# Nanobody edits against a HalOD1 output domain-containing protein

The target is a HalOD1 output domain-containing protein from Halohasta.

Target sequence: MSHSSNSASDLQSDRGSDDVSYLSDWRMGDSVGTAVVLSVADYTGCHPTDLPLLSTAIDPDALDALLDGPGESVTISFSYAGCELSLSGDGELTIR

Starting nanobody, numbered sequentially along the chain: EVQLVESGGGLVQAGGSLRLSCAASGFQIGILATTWYRQAPGKEREWVAAIFHNGVTIYADSVKGRFTISRDNSKNTVYLQMNSLKPEDTAVYYCNVLVKDSSGKMHNYWGQGTQVTVSS

Co-folded model of the target and the binder:
Amino acid sequence: MSHSSNSASDLQSDRGSDDVSYLSDWRMGDSVGTAVVLSVADYTGCHPTDLPLLSTAIDPDALDALLDGPGESVTISFSYAGCELSLSGDGELTIR
Amino acid sequence: EVQLVESGGGLVQAGGSLRLSCAASGFQIGILATTWYRQAPGKEREWVAAIFHNGVTIYADSVKGRFTISRDNSKNTVYLQMNSLKPEDTAVYYCNVLVKDSSGKMHNYWGQGTQVTVSS
């Protein structure tokens, strides 16, 4: 698949940067829900305890089940804490 | 005791539209999300769209802008409106309901599928 970020070896480098403000890996945390909250906290500069409960935006168990479901390139996009998130089945978490 | 019946499939020309239905019967307590998947012959089943209990909807990039998932709680039915159909949308479409029981355990229920065939 294409390397769109800072790679000089392909031609996608000029597009993805403007559309994505934050990039992390949701597999790095204890759970996908934790990864989302901590990523949004990092992105916004808020303390995690000051953010709304993730469950008010999306059920974290359902999110985990969908990311673990069949298919190679599941991408799930939703709004949380005023941010637009996108999570992929391969571990990518982006915020815009 | 949840039963899922998909309907609405058929043969349609490219550019056409179909609306799939997933009618659930039994209990609706604990439903976390309803998801459409599809599977073309010789390929893996792939995720298409989902609607969460709270009404949040999500779409695969390949169908975004063309497909719309919705729910009618009075009929306990989830719909997939498929517009601008392409031959690559040809597949058996499956409805999946994710349920959390009273002990917190999660269960997936699958329908038997409905065939969508898009001819050029």
């Amino acid at each position: 698949m294409s390397h769109s970020s800072n790679s000089a070896s392909d031609l996608q480098s000029d597009r993805g940067s403007d559309d994505v403000s934050y990039l992390s890996d949701w597999r790095m945390g204890d759970s996908v829900g934790t990864a989302v909250v901590l990523s949004v906290a990092d992105y916004t500069g808020c303390h995690p305890t000051d953010l709304p409960l993730l469950s008010t935006a999306i059920d974290p168990d359902a999110l985990d089940a969908l990311l673990d479901g069949p298919g190679e390139s599941v991408t799930i996009s939703f709004s949380y804490a005023g941010c637009e998130l996108s999570l992929s089945g391969d571990g990518e978490l982006t915020i815009r | 005791e949840v039963q899922l019946v998909e309907s609405g499939g058929g043969l349609v020309q490219a550019g056409g539209s179909l609306r799939l239905s997933c009618a659930a019967s039994g209990f609706q307590i604990g439903i976390l999300a309803t998801t459409w998947y599809r599977q073309a012959p010789g390929k893996e089943r792939e995720w298409v769209a989902a609607i969460f209990h709270n009404g949040v909807t999500i779409y695969a990039d390949s169908v975004k802008g063309r497909f719309t998932i919705s729910r009618d709680n009075s009929k306990n039915t989830v719909y997939l409106q498929m517009n601008s159909l392409k031959p690559e949308d040809t597949a058996v479409y499956y409805c999946n309901v994710l349920v959390k029981d009273s002990s917190g355990k999660m269960h997936n229920y699958w329908g038997q599928g409905t065939q969508v065939t898009v001819s050029s």

All structures and effects described here are computational predictions, not measurements.

## CDR3 and the target's helical face

The first variant combines L98F and K100R in the binder's CDR3. L98 rests against target A62 and A65, while K100 forms a salt bridge with target D61. Predicted affinity falls sharply from that of the starting design, which remains the running best. The variant has no reliable placement on the target. Arginine keeps the positive charge, so the bulky ring at 98 is the more natural suspect, though the edits are not tested separately.

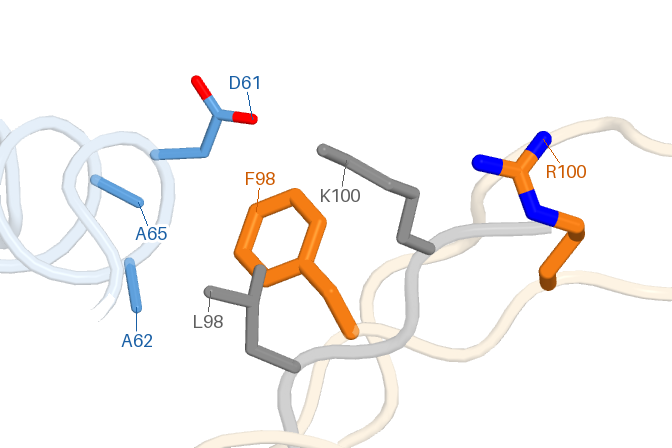
L98F and K100R, overlaid on the earlier pose near target D61, A62 and A65, with old side chains gray, new ones orange and target residues blue. In every panel, a dashed line is a polar contact in that particular model; only those that persist from model to model count as bonds in the text.

## CDR1 and CDR2 around target L66

Next come T35A, F52Y and T57R. Binder T35 contacts target L66, F52 lies against target I58, A62 and L66, and binder T57 has no consistent partner. The result is a large fall in predicted affinity, with the binding position left uncertain. Tyrosine may push a hydroxyl into a nonpolar patch, and alanine offers L66 less surface than threonine does.

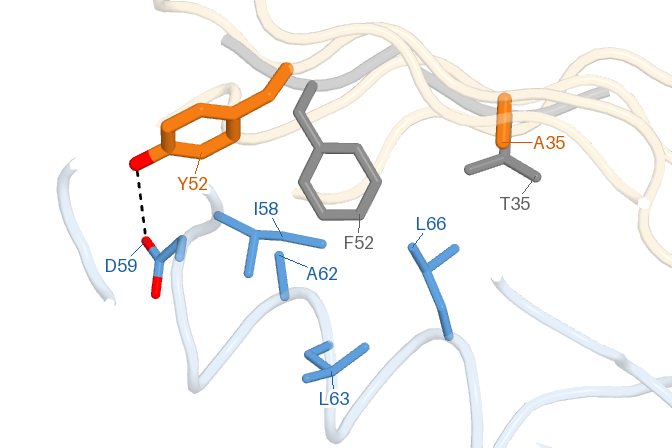
F52Y and T35A, with target I58, D59, A62, L63 and L66.

T35D and N54F replace the threonine beside target L66 and an asparagine that hydrogen-bonds to the backbone of target A57. Predicted affinity falls steeply, and no dependable complex emerges. Either edit could be costly: aspartate puts a charge next to a leucine, and a phenylalanine side chain cannot make the asparagine's hydrogen bond.

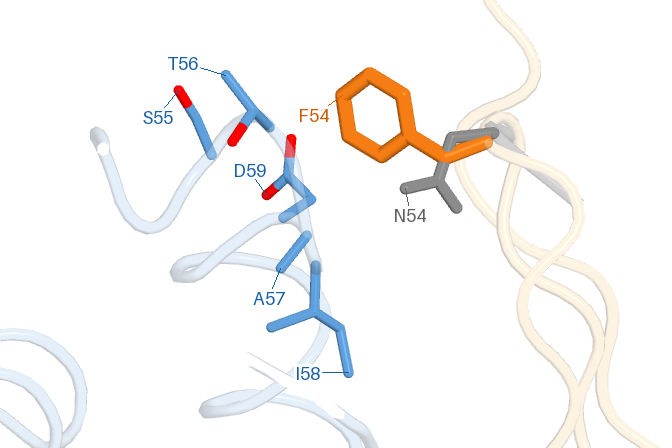
N54F, overlaid on the earlier pose beside target S55 through D59.

Another variant brings together F52L, Y59E and M106I. F52 covers the target's I58, A62 and L66 patch, binder Y59 grazes target T75, and M106 leans on target D61. Predicted affinity falls, plainly but less drastically than in the earlier variants. The pose is again unresolved. Leucine preserves the nonpolar character of position 52, but may not replace a broad, flat ring.

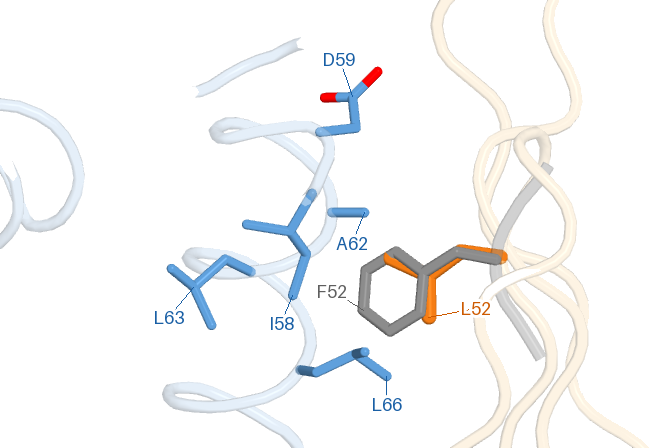
F52L, with target I58, D59, A62, L63 and L66.

A33V, F52Y and Y59R alter the same ring along with two lightly engaged binder residues: A33 just reaches target A62, and Y59 just reaches target T75. Here predicted affinity falls a long way, without a trustworthy pose. Tyrosine at 52 has now fared poorly with different companions, which strengthens the suspicion about its hydroxyl without proving it.

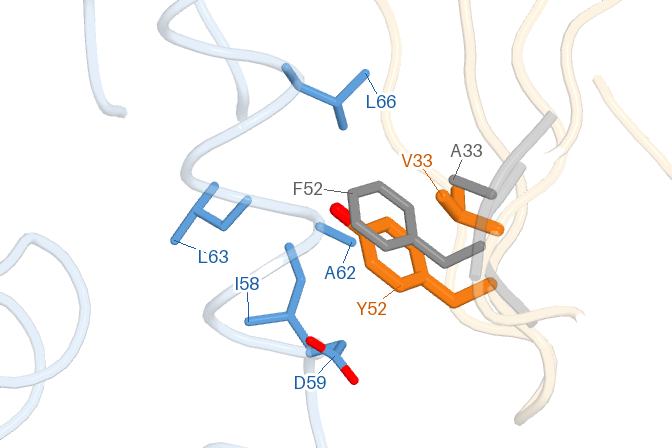
F52Y and A33V, with target I58, D59, A62, L63 and L66.

With F52H, L98I and K100R, the edits reach the ring on the nonpolar patch, the leucine over target A62 and A65, and the lysine paired with target D61. A sharp fall in predicted affinity follows, and the binder has no well-defined position. Histidine is aromatic but smaller and more polar than phenylalanine, while isoleucine branches nearer the backbone than leucine. Both could disturb a close fit.

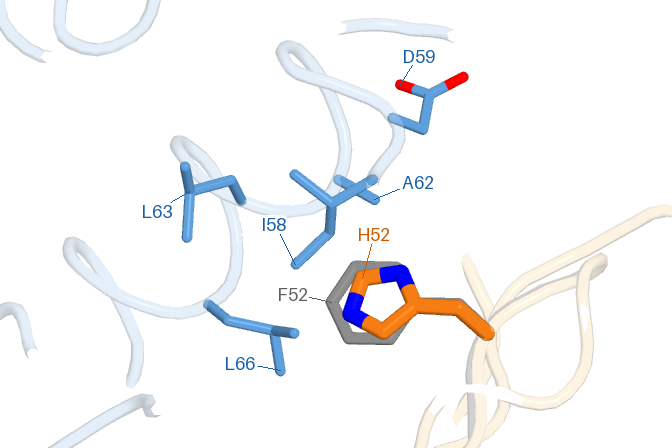
F52H, overlaid on the earlier pose among target I58, D59, A62, L63 and L66.

## Binder position 32 and the nearby nonpolar contacts

L32F and A50F each introduce an aromatic ring. Binder L32 sits against target D59, and A50 lightly brushes target L66. Predicted affinity falls far below the running best, and the docking is unreliable. Crowding is a plausible cause, since a light contact from alanine does not mean there is room for phenylalanine.

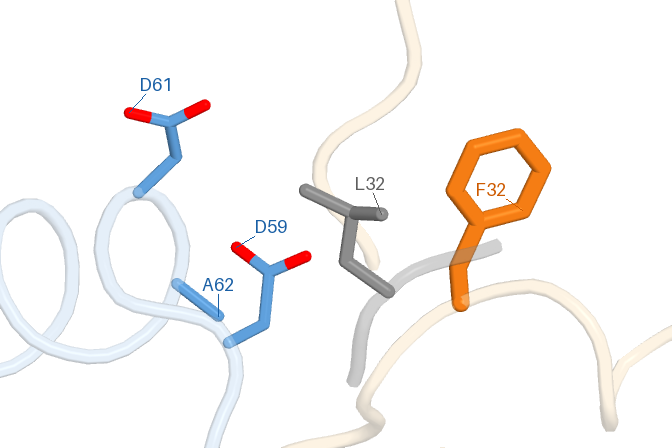
L32F, overlaid on the earlier pose near target D59, D61 and A62.

The next variant carries F52V, L98W and K100N. The original residues meet the target's nonpolar patch, its A62 and A65, and its D61, respectively. Predicted affinity falls heavily, leaving no credible pose to inspect. Valine shrinks one packing residue, tryptophan greatly enlarges another, and asparagine removes a charge, so the costs cannot be separated.

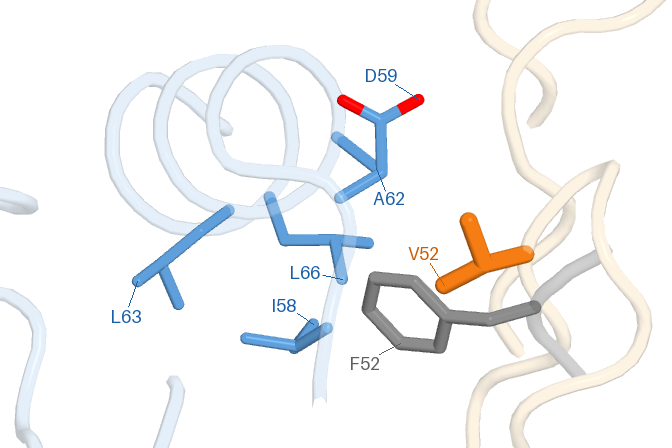
F52V, with target I58, D59, A62, L63 and L66.

L32N, F52I and L98F change the binder's contact with target D59 and both side chains that pack against target A62. Once more, the fall in predicted affinity is large and the placement uncertain. Phenylalanine at 98 recurs from the first variant and may be too bulky, but losing the ring at 52 or making 32 polar could matter as much.

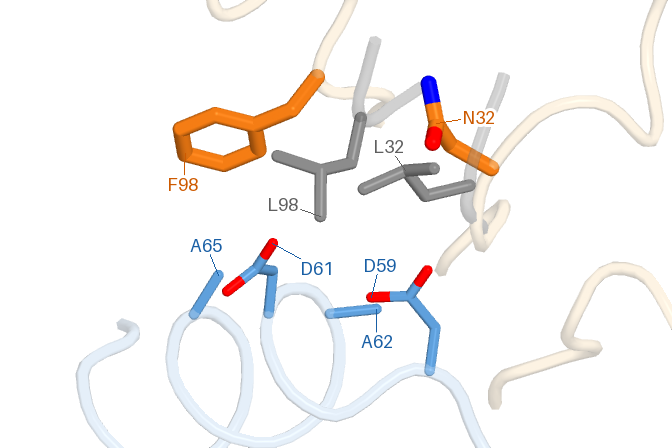
L98F and L32N, overlaid on the earlier pose near target D59, D61, A62 and A65.

L32I and F52M keep both positions hydrophobic, replacing the leucine on target D59 and the ring on target I58, A62 and L66. Predicted affinity falls sharply, with no settled binding mode. Hydrophobicity alone is apparently insufficient at one or both sites, and side-chain shape probably counts too.

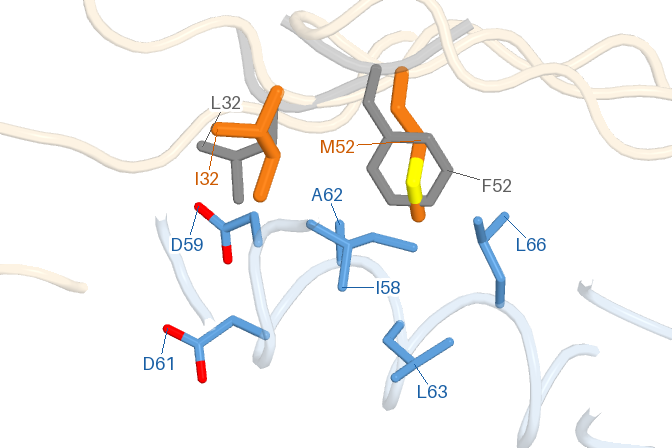
F52M and L32I, with target I58, D59, D61, A62, L63 and L66.

## Between the target's helix and strand

A33L and I58S enlarge one binder residue and shrink another. A33 makes only glancing contact with target A62, while binder I58 packs against target I76 in a strand. Predicted affinity rises greatly, and both edits are carried forward in the new running best.

L33 reaches target L66, and S58 hydrogen-bonds to the backbone of target T75. Binder F52 adds contacts with target L63 and I76, and framework W47 gains target S73. Perhaps the smaller serine lets the ring settle further into the patch while leucine fills space beside it. Neither edit can be credited alone.

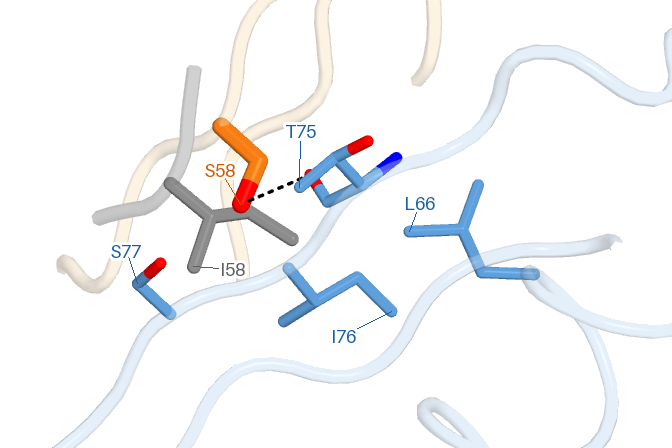
I58S, with target L66, T75, I76 and S77.

On that background, L32H and L33I replace the leucines touching target D59 and L66, respectively. Predicted affinity falls by a wide margin, so neither edit is kept. H32 has no lasting partner, and I33 contacts target A62 instead of L66. Binder L98, K100 and M106 gain contacts along the helix, but W47 loses target S73, A50 loses L66 and F52 loses L63. The binder seems to shift toward CDR3 at the expense of the packing around CDR2.

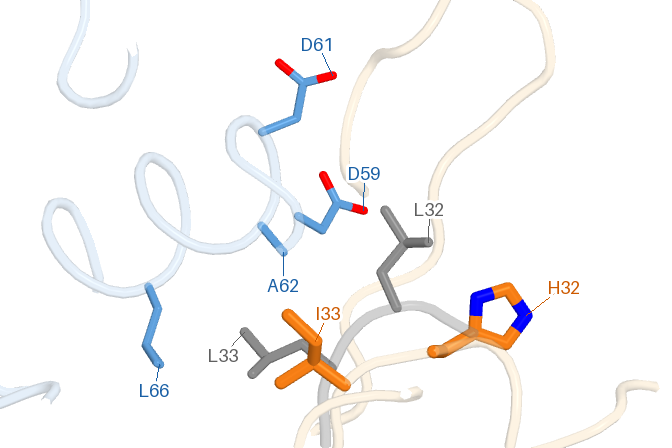
L33I and L32H, with target D59, D61, A62 and L66.

## The target's acidic edge and adjoining patch

T35M, N54E and K100H come next. In the running best, binder T35 only skims target L66, N54 hydrogen-bonds to the backbone of target A57, and K100 forms its salt bridge with target D61. Predicted affinity clearly rises, and this variant becomes the running best with all three edits.

E54 lies along target A57, I58 and D59 and hydrogen-bonds to the D59 backbone. M35 touches L66 only lightly, as H100 does D61. Binder W47 gains target L66 and V56 gains target I58, while W47 loses S73 and T75 and L98 loses A65. The added packing and new backbone bond may outweigh both the lost salt bridge and the repulsion expected between E54 and D59, although no single edit is isolated.

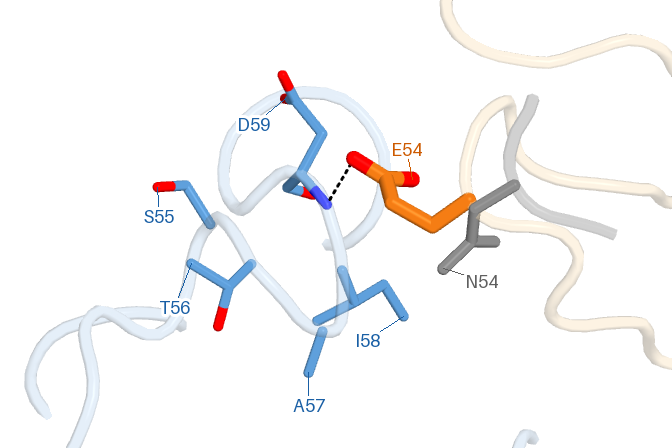
N54E, beside target S55 through D59.

M35L and F52Q alter the binder methionine that grazes target L66 and the ring that now spans target I58, A62, L63, L66 and I76. Predicted affinity falls steeply, and the complex is no longer placed with confidence. A polar amide in this nonpolar patch is the likelier cause, consistent with the earlier variants lacking F52.

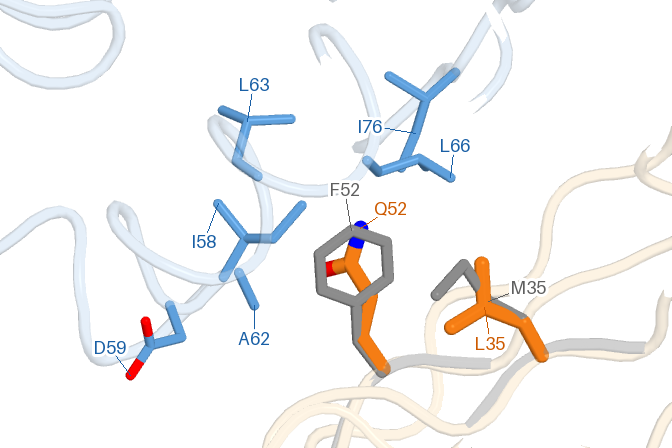
F52Q and M35L, overlaid on the earlier pose with target I58, D59, A62, L63, L66 and I76.

L32F and T57S change the binder leucine against target D59 and a threonine with no steady contact. The variant shows a large fall in predicted affinity and lacks a convincing pose. Because T57S is a small change at an unengaged position, suspicion rests mainly on L32F, which also appeared in an earlier losing variant.

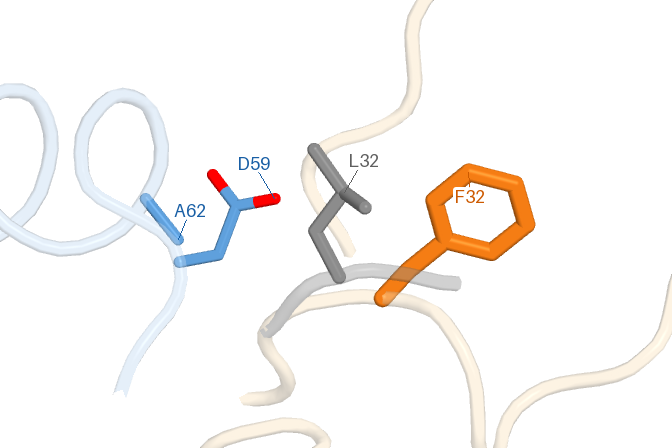
L32F, overlaid on the earlier pose near target D59 and A62.

T57K, H100R and M106R add positive charge to the binder. T57 has no regular partner, H100 is at the fringe of target D61, and M106 rests on that same aspartate. Predicted affinity holds roughly level, and the running best is unchanged.

R100 forms salt bridges with target D59 and D61. R106 pairs with target D64, packs against D61 and hydrogen-bonds to its backbone, while K57 stays unengaged. These contacts do not explain the flat result, but the cost of stripping water from charged groups and ordering long side chains may cancel their benefit.

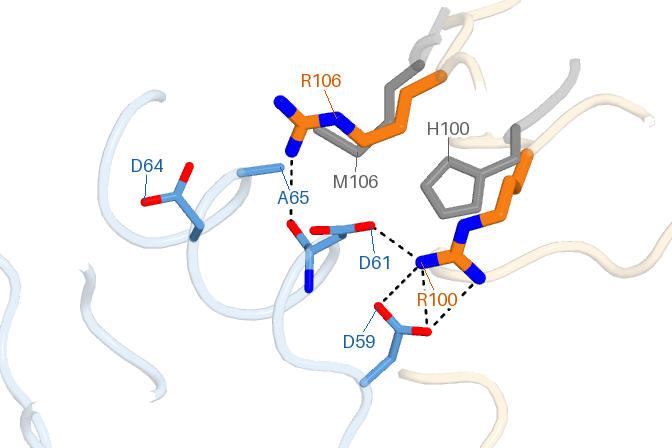
M106R and H100R, with target D59, D61, D64 and A65.

## What this target wants from a binder

The best design overall carries A33L, T35M, N54E, I58S and K100H. Its modelled interface is confident, and its predicted affinity is far above that of the starting nanobody.

Final sequence: EVQLVESGGGLVQAGGSLRLSCAASGFQIGILLTMWYRQAPGKEREWVAAIFHEGVTSYADSVKGRFTISRDNSKNTVYLQMNSLKPEDTAVYYCNVLVHDSSGKMHNYWGQGTQVTVSS

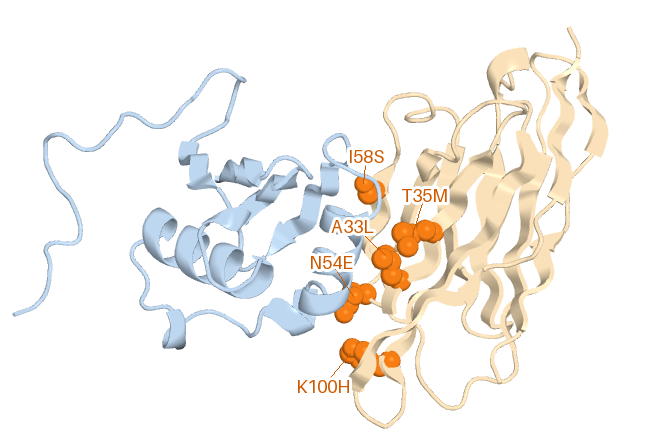
The whole final complex, with the target pale blue, the binder pale orange and the side chains that differ from the start as orange spheres.

The predictions favor phenylalanine at binder position 52, covering target I58, A62, L63, L66 and I76. Every variant replacing it loses ground, though always alongside other edits. Nonpolar binder residues surround it: W47 on target L66 and V74, A50 on L66, V56 on I58 and F78, and L98 on A62. At the acidic edge, the predictions favor keeping L32 against target D59, and M106 supplies packing against D61.

They also favor side chains that reach the target's backbone, with binder S58 bonding to T75 and E54 to D59. These arrive together with L33, M35 and H100, whose separate contributions are unknown and which make no prominent contacts in the final model.

The changes to avoid, on these predictions, are replacing F52 or L32 and, more tentatively, putting large rings at 50, 54 or 98 or an acid at 35. Extra salt bridges to the target's aspartates bring no clear computed gain, so close nonpolar fit and backbone hydrogen bonds appear to matter more here than matching charge.